# Designing a minibinder against RecX

The target is the bacterial regulatory protein RecX.

Target sequence: MRRLSKNSELSAQLDAQADDGWGDTPELEHGQAPDAPNAHDMALRLLSRREHGAGELARKLQQRGVSREQAHEAIAELAEQGWQSDVRFAEQFARDHAARGDGPLKIRAALQSRGVPEHMLAEALKTLDVDWLLSACAARIKRFGADVPTDAAEQARQQRFLMTRGFSASDARTAVRTNDFNQD

Starting binder sequence: MSEKELKIEEAEELKEEAVKDPEDEGFKDEIEEIVNAILKEDDPDTIDLLIKILRAIIRRRFRRRRRRR

This is the structural model for those sequences.
């Protein structure tokens, strides 16, 4: 959506190319069926809707009948052209999940599991620039309400919830002990 | 206007002042989720704390942006 106009224009351009009979040239290659998926066009249509990591995009193309080699080639070309970016995907993913109250450890693990290189996911989390302690406090208050728990069992329960959400043990411990949100 | 409605108006004003930069999508999304939580909440003490968190997030962001300039 934030890149909708660029992705929309690219999608329309590719649809026009497909209407010419196939991808990059007006000449059809021998043996290519008219209804066969074009990996490049298919990937661009997916990217026009939202950012995709290279791994997710490859899986979607393969689920739609594209060979692994064709998917890799199309994604590499689109990444070179700037239409696909693991960094932008990581930034959008991290932004969406942080806004929903996920902590940095959970976001990092999720990006790692999707094949995002460590340097790219680290850059995305740095660019997001979230105060994770304040985010943990917000998550506590949204889930458990305004009262700071004074009972040790309840403190431990709330700390476990925050750690399951991916906040550090230090932030989770601090977030359950105070409603004072001083930045010092 | 009810007390909750006044607090909602305060939260919306904080959001609009804080998210004037359209390129700061992550900050905008973070602020909007807190405002949405305020809209759904009925407990006035919880609403007050969420507004305090909203102010703290905004203050931290502007302090860090000043250092980067």
């Amino acid at each position: 959506m934030r890149r909708l106009s660029k992705n929309s224009e690219l999608s329309a351009q590719l649809d026009a190319q497909a209407d010419d009979g196939w991808g990059d040239t007006p000449e059809l290659e021998h043996g290519q069926a008219p209804d066969a998926p074009n990996a490049h066009d298919m990937a661009l249509r997916l990217l026009s809707r939202r950012e995709h990591g290279a791994g997710e995009l490859a899986r979607k193309l393969q689920q739609r009948g594209v060979s692994r080699e064709q998917a890799h080639e199309a994604i590499a070309e689109l990444a070179e052209q700037g239409w696909q970016s693991d960094v932008r995907f990581a930034e959008q993913f991290a932004r969406d999940h942080a806004a929903r109250g996920d902590g940095p450890l959970k976001i990092r693990a999720a990006l790692q599991s999707r094949g995002v290189p460590e340097h790219m996911l680290a850059e995305a989390l740095k660019t997001l620039d979230v105060d994770w302690l304040l985010s943990a406090c917000a998550a506590r208050i949204k889930r458990f309400g305004a009262d700071v728990p004074t009972d040790a069992a309840e403190q431990a329960r709330q700390q476990r919830f925050l750690m399951t959400r991916g906040f550090s043990a230090s932030d989770a411990r601090t977030a359950v002990r105070t409603n004072d949100f001083n930045q010092d | 206007m009810s007390e909750k409605e006044l607090k909602i108006e305060e939260a919306e004003e904080l959001k609009e002042e804080a998210v004037k930069d359209p390129e700061d999508e992550g900050f905008k999304d973070e602020i909007e989720e807190i405002v949405n939580a305020i809209l759904k909440e009925d407990d006035p003490d919880t609403i007050d704390l969420l507004i305090k968190i909203l102010r703290a997030i905004i203050r931290r962001r502007f302090r860090r942006r000043r250092r980067r300039r």

Every structure here is a computed model, and every binding outcome is a prediction drawn from it rather than a measurement.

## 1. L49M+R64K

Predicted affinity falls sharply with L49M+R64K, so the starting design remains the current lead. On binder helix 3, Leu49 nestles among the target's Ile141, Ala146, Asn179 and Phe181, while the binder's Arg64 forms a salt bridge with target Asp129. The mutant cannot be placed reliably on RecX, and neither swap can be blamed alone.

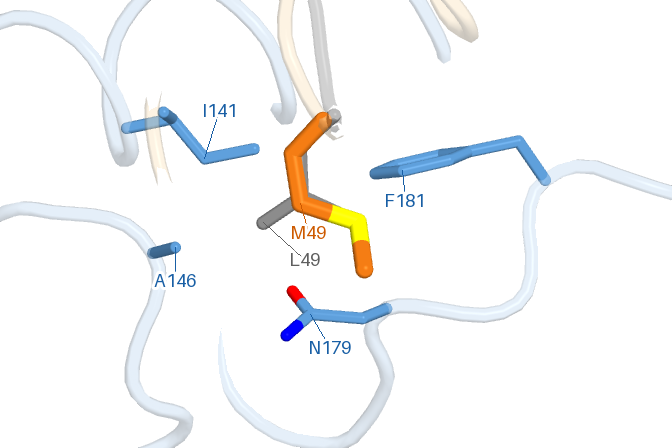
L49M is shown with the old side chain gray, the new one orange, and target Ile141, Ala146, Asn179 and Phe181 blue. Here and below, any dashes link polar atoms that lie close in one sampled model; the text follows the consensus of the predictions, so the two can differ.

## 2. D45K

D45K is predicted to boost binding and becomes the current lead. Asp45, on binder helix 3, only grazes target Ala146, whereas lysine rests against it and forms a salt bridge with target Asp147. A longer, positive side chain probably suits this acidic loop better than a short, negative one.

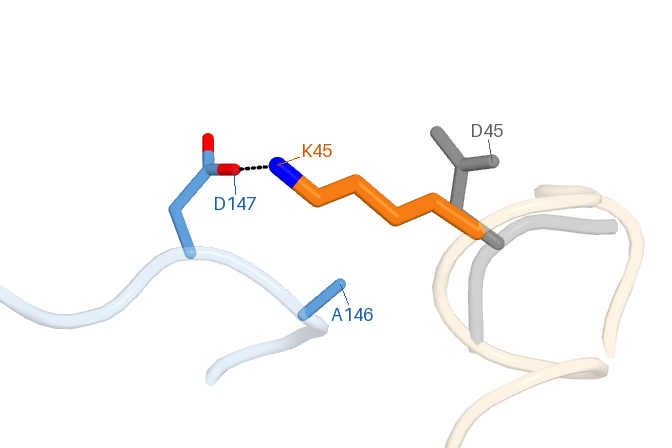
D45K is shown beside target Ala146 and Asp147.

## 3. L49N

The calculation strongly disfavors L49N, and it is dropped. No dependable complex emerges. Binder Leu49 lies against the hydrophobic Ile141 and Phe181 of the target, and a shorter, polar asparagine would likely cover them poorly while giving up favorable contact with water.

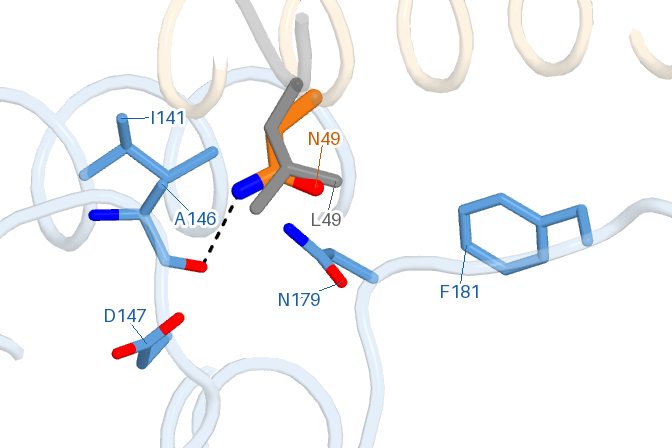
L49N appears among target Ile141, Ala146, Asp147, Asn179 and Phe181.

## 4. I53R+R61D

With I53R+R61D, computed binding goes down steeply, and the current lead stands. Binder Ile53 sits against target Cys137, Ala138 and Phe181, while binder Arg61 holds target Asp129 through a salt bridge and a backbone hydrogen bond. The mutant's placement is uncertain, but either swap could hurt: one puts a charge in a nonpolar patch, and the other sets acid against acid.

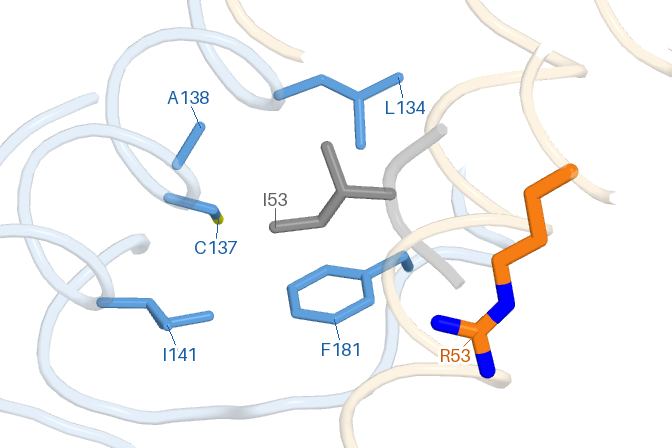
I53R is overlaid on the earlier design's pose, near target Leu134, Cys137, Ala138, Ile141 and Phe181.

## 5. K45L+I53V

K45L+I53V is far inferior by the score and is set aside. Leucine cannot keep the salt bridge from binder Lys45 to target Asp147, and valine shortens the side chain facing target Cys137, Ala138 and Phe181. Without a trustworthy model of the mutant complex or separate swaps, their contributions remain unresolved.

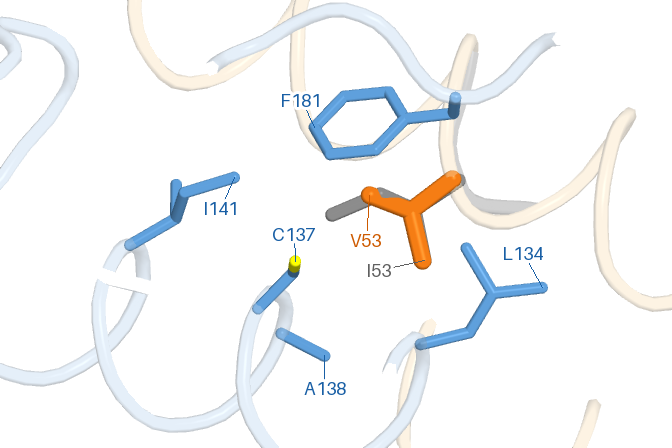
I53V is shown with target Leu134, Cys137, Ala138, Ile141 and Phe181.

## 6. I53Y+R63H

I53Y+R63H is predicted to diminish binding greatly, so neither swap is kept. Binder Tyr53 retains target Ala138 and Phe181 but trades Cys137 for Leu134 and Ser135, and binder Leu49 loses its hold on target Phe181. Binder position 63 makes no lasting contact before or after. The bulky ring may disturb neighboring packing, although it is not tested alone.

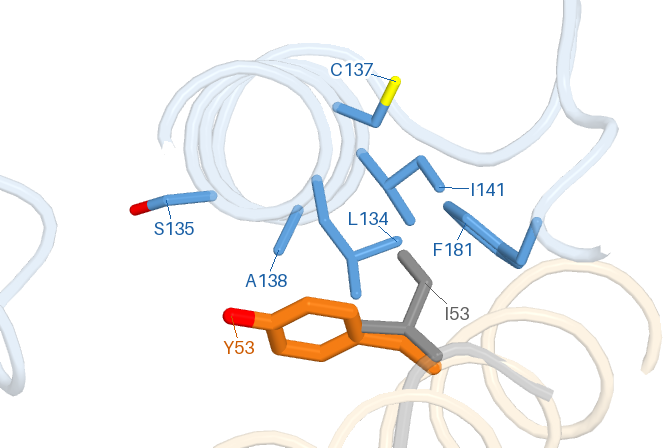
I53Y appears with target Leu134, Ser135, Cys137, Ala138, Ile141 and Phe181.

## 7. L50Q+R63G

Predicted affinity falls a long way for L50Q+R63G, leaving the current lead in place. Binder Leu50 leans on target Ile141, while binder Arg63 has no stable partner. The mutant yields no reliable bound arrangement. Glutamine may be too polar for that contact, and glycine may loosen helix 3 even from a position that does not engage RecX.

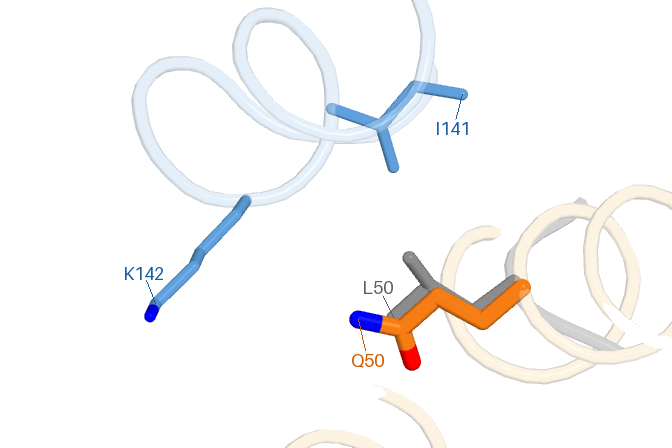
L50Q is shown next to target Ile141 and Lys142.

## 8. E33I+L49Q

E33I+L49Q is heavily disfavored by the calculation and is discarded. Glu33, on binder helix 2, merely brushes target Ala99 and Lys142, whereas binder Leu49 is well seated by target Ile141 and Phe181. The mutant's contacts cannot be established. Its resemblance to L49N suggests that a polar amide suits position 49 poorly, though E33I may contribute.

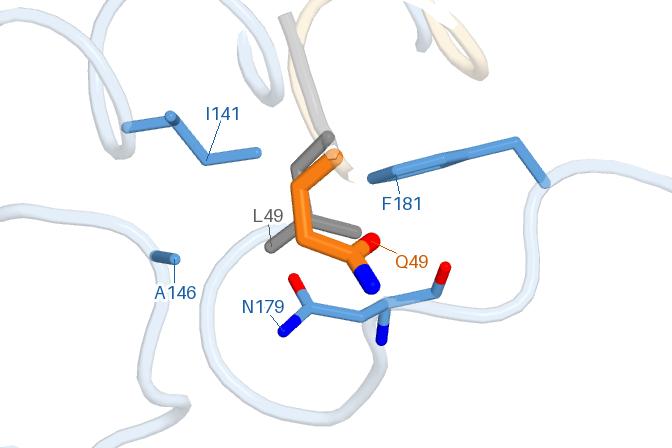
L49Q is drawn among target Ile141, Ala146, Asn179 and Phe181.

## 9. K52M

Computed binding goes down sharply with K52M alone, so lysine stays. Binder Lys52 lies against target Phe181, and the mutant has no reliable placement. Methionine could in principle cover an aromatic ring too, so the contacts do not explain this loss.

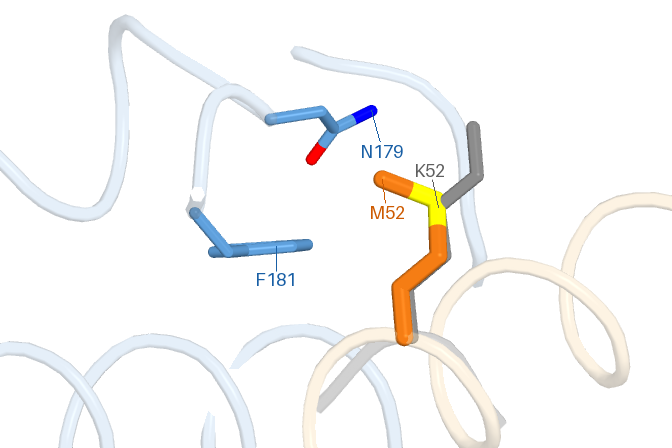
K52M is shown beside target Asn179 and Phe181.

## 10. A56M+R61M

By the score, A56M+R61M is much inferior to the current lead and is not retained. Binder Met56 keeps alanine's contact with target Leu134 and adds Phe181, while binder Ile53 shifts from target Cys137 to Leu134. Binder Met61 loses arginine's salt bridge and hydrogen bond to target Asp129, which gains binder Arg67 as a partner. Lost charge at 61, crowding at 56, or both could be responsible.

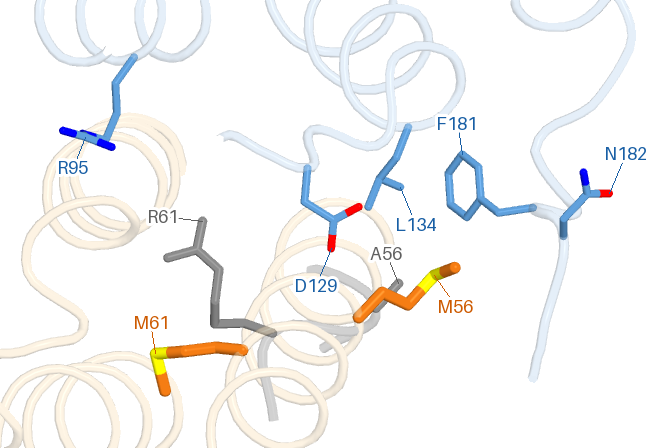
A56M+R61M appears with target Arg95, Asp129, Leu134, Phe181 and Asn182.

## 11. L50F+R68G

L50F+R68G leaves predicted affinity about the same, and the current lead is unchanged. Binder Phe50 keeps target Ile141 and reaches Lys142, while binder Gly68 gives up a faint contact with target Thr127. Elsewhere, binder Glu25 and Asp29 engage target Arg95 and binder Arg59 bonds to target Asn182, but binder Thr46 loses its hydrogen bond to target Ala146. Position 50 appears to tolerate a larger hydrophobic group.

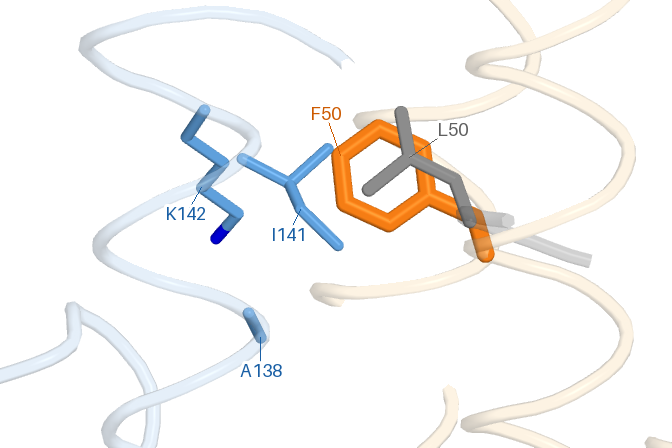
L50F is shown with target Ala138, Ile141 and Lys142.

## 12. E30Q+A37Y

The calculation favors E30Q+A37Y, and both helix 2 swaps enter the current lead. Binder Glu30 rests on target Ala99, whereas glutamine hydrogen-bonds to the backbone of target Asp131. Binder Tyr37, like alanine, meets target Lys142. Binder Glu25 and Asp29 engage target Arg95, though binder Thr46 and Leu50 lose contacts and binder Asp24 approaches the like-charged target Asp129. A neutral hydrogen-bond donor plausibly suits this acidic loop, but the credit belongs to the pair.

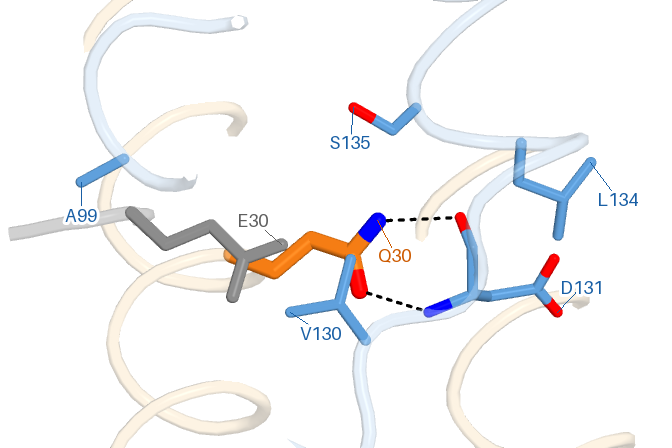
E30Q appears near target Ala99, Val130, Asp131, Leu134 and Ser135.

## 13. R67A

Computed binding holds roughly steady with R67A, which is not adopted. Neither side chain at binder position 67 touches RecX consistently, which fits the neutral result. Binder Arg60 loses a hydrogen bond to the backbone of target Gln183, apparently at little cost.

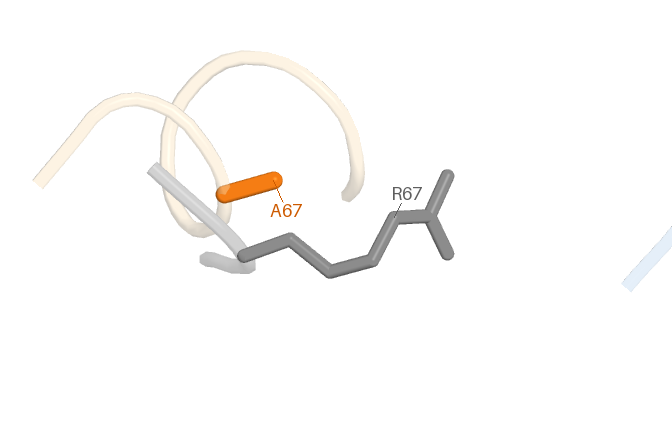
R67A is shown with no target residue near enough to draw.

## 14. E33Y+R60I

E33Y+R60I is predicted to diminish binding severely and is rejected. Binder Arg60 lies along target Asp131 and Leu134, pairs with the charge of Asp131 and bonds to the backbone of target Gln183. Isoleucine can supply neither polar interaction. That is a plausible cause, but the mutant complex is unresolved, and tyrosine also adds bulk where binder Glu33 only skims target Ala99.

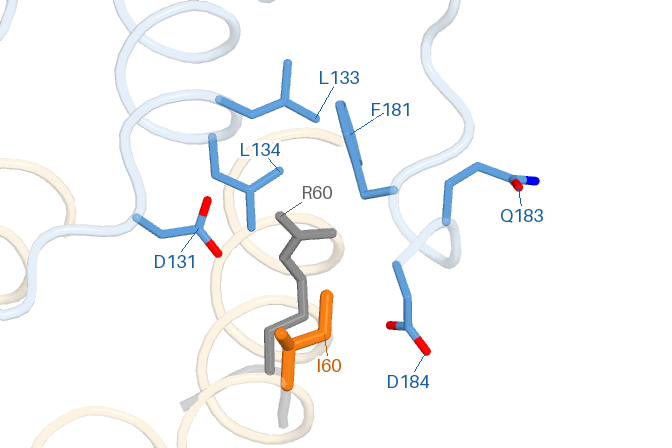
R60I is overlaid on the earlier design's pose, near target Asp131, Leu134, Phe181, Gln183 and Asp184.

## 15. E33M+R61K

Predicted affinity rises with E33M+R61K, making this mutant the current lead. Binder Met33 settles onto target Ala99, which glutamate hardly reaches. Binder Lys61 preserves the salt bridge to target Asp129 and also presses against it. Binder Gln30 gains packing with target Val130 and Asp131, and binder Tyr37 with target Ala138, while binder Arg64 loses a salt bridge to target Asp131. Together, the swaps seem to give a closer fit.

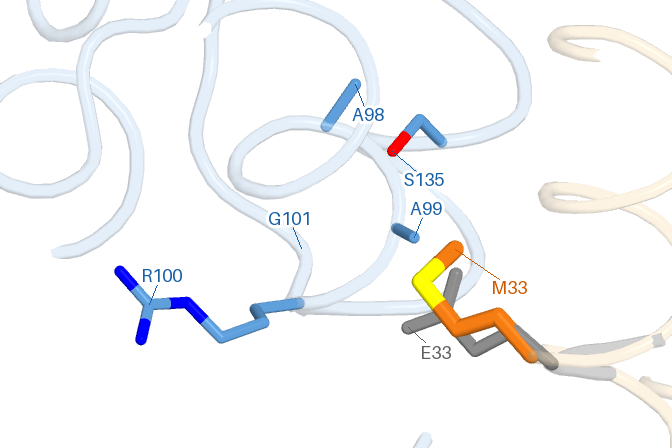
E33M is drawn with target Ala98, Ala99, Arg100, Gly101 and Ser135.

## 16. G26A+I53V

G26A+I53V is superior by the score, and both swaps are carried forward. Binder Ala26 turns glycine's glancing contact with target Leu128 into packing, and binder Asp29 gains target Ala99. Binder Val53 keeps target Phe181 but releases Cys137 and Ala138. Alanine may also steady helix 2. Valine is evidently acceptable here, so the loss with K45L+I53V may reflect K45L or the different surrounding sequence.

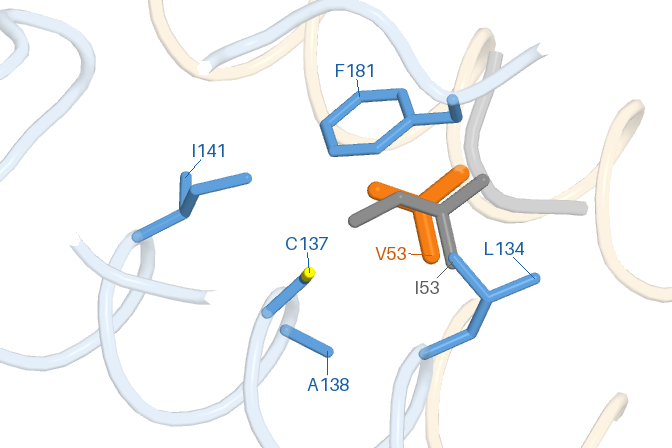
I53V appears beside target Leu134, Cys137, Ala138, Ile141 and Phe181.

## 17. K28E+R64K

Computed binding goes down with K28E+R64K, so the current lead is retained. Binder position 28 has no persistent contact in either form, and binder Lys64 keeps the salt bridge to target Asp129. However, binder Gln30 loses packing with target Val130 and Asp131, as does binder Lys61 with target Asp129. The cost may be indirect and cannot be assigned to one swap.

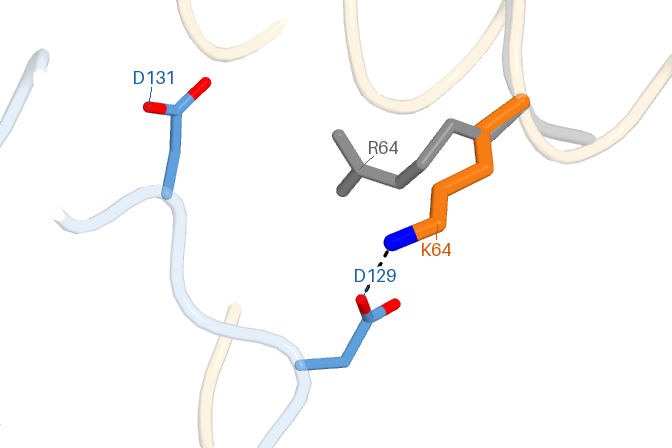
R64K is shown with target Asp129 and Asp131.

## The final design and what RecX wants

The best design carries G26A+E30Q+E33M+A37Y+D45K+I53V+R61K. It is far superior to the start by the score, and its interface is modeled with confidence.

Final sequence: MSEKELKIEEAEELKEEAVKDPEDEAFKDQIEMIVNYILKEDDPKTIDLLIKVLRAIIRRKFRRRRRRR

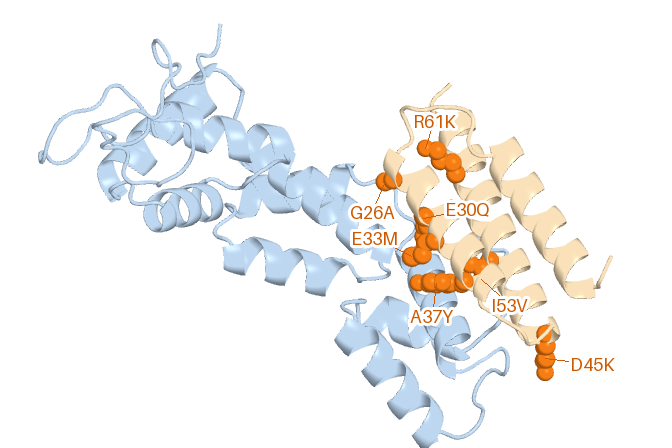
The whole final complex shows RecX in pale blue and the binder in pale orange, with side chains that differ from the start as orange spheres.

The predictions favor a hydrophobic center on binder helix 3, where Leu49, Leu50, Val53, Ala56 and Ile57 cover target Leu134, Ala138, Ile141 and Phe181. Binder position 49 does best with leucine, 50 with leucine or phenylalanine, and 53 with isoleucine or, in the final setting, valine. Neighboring Lys52 is worth keeping, though the reason is unclear.

Around that center, they favor positive side chains facing the target's acidic loops: binder Lys45 at Asp147, binder Arg60 at Asp131, and binder Lys61 and Arg64 at Asp129. On binder helix 2, the favored combination is a small Ala26, a neutral hydrogen-bonding Gln30, and Met33 and Tyr37 for packing, with acidic Glu25 and Asp29 facing target Arg95.

The predictions argue against polar amides at binder positions 49 and 50, arginine or tyrosine at 53, and removing the positive charge at 45, 52, 60 or 61. Most of these cautions come from paired swaps, so the firmest predicted preferences are for Lys45, Leu49 and Lys52.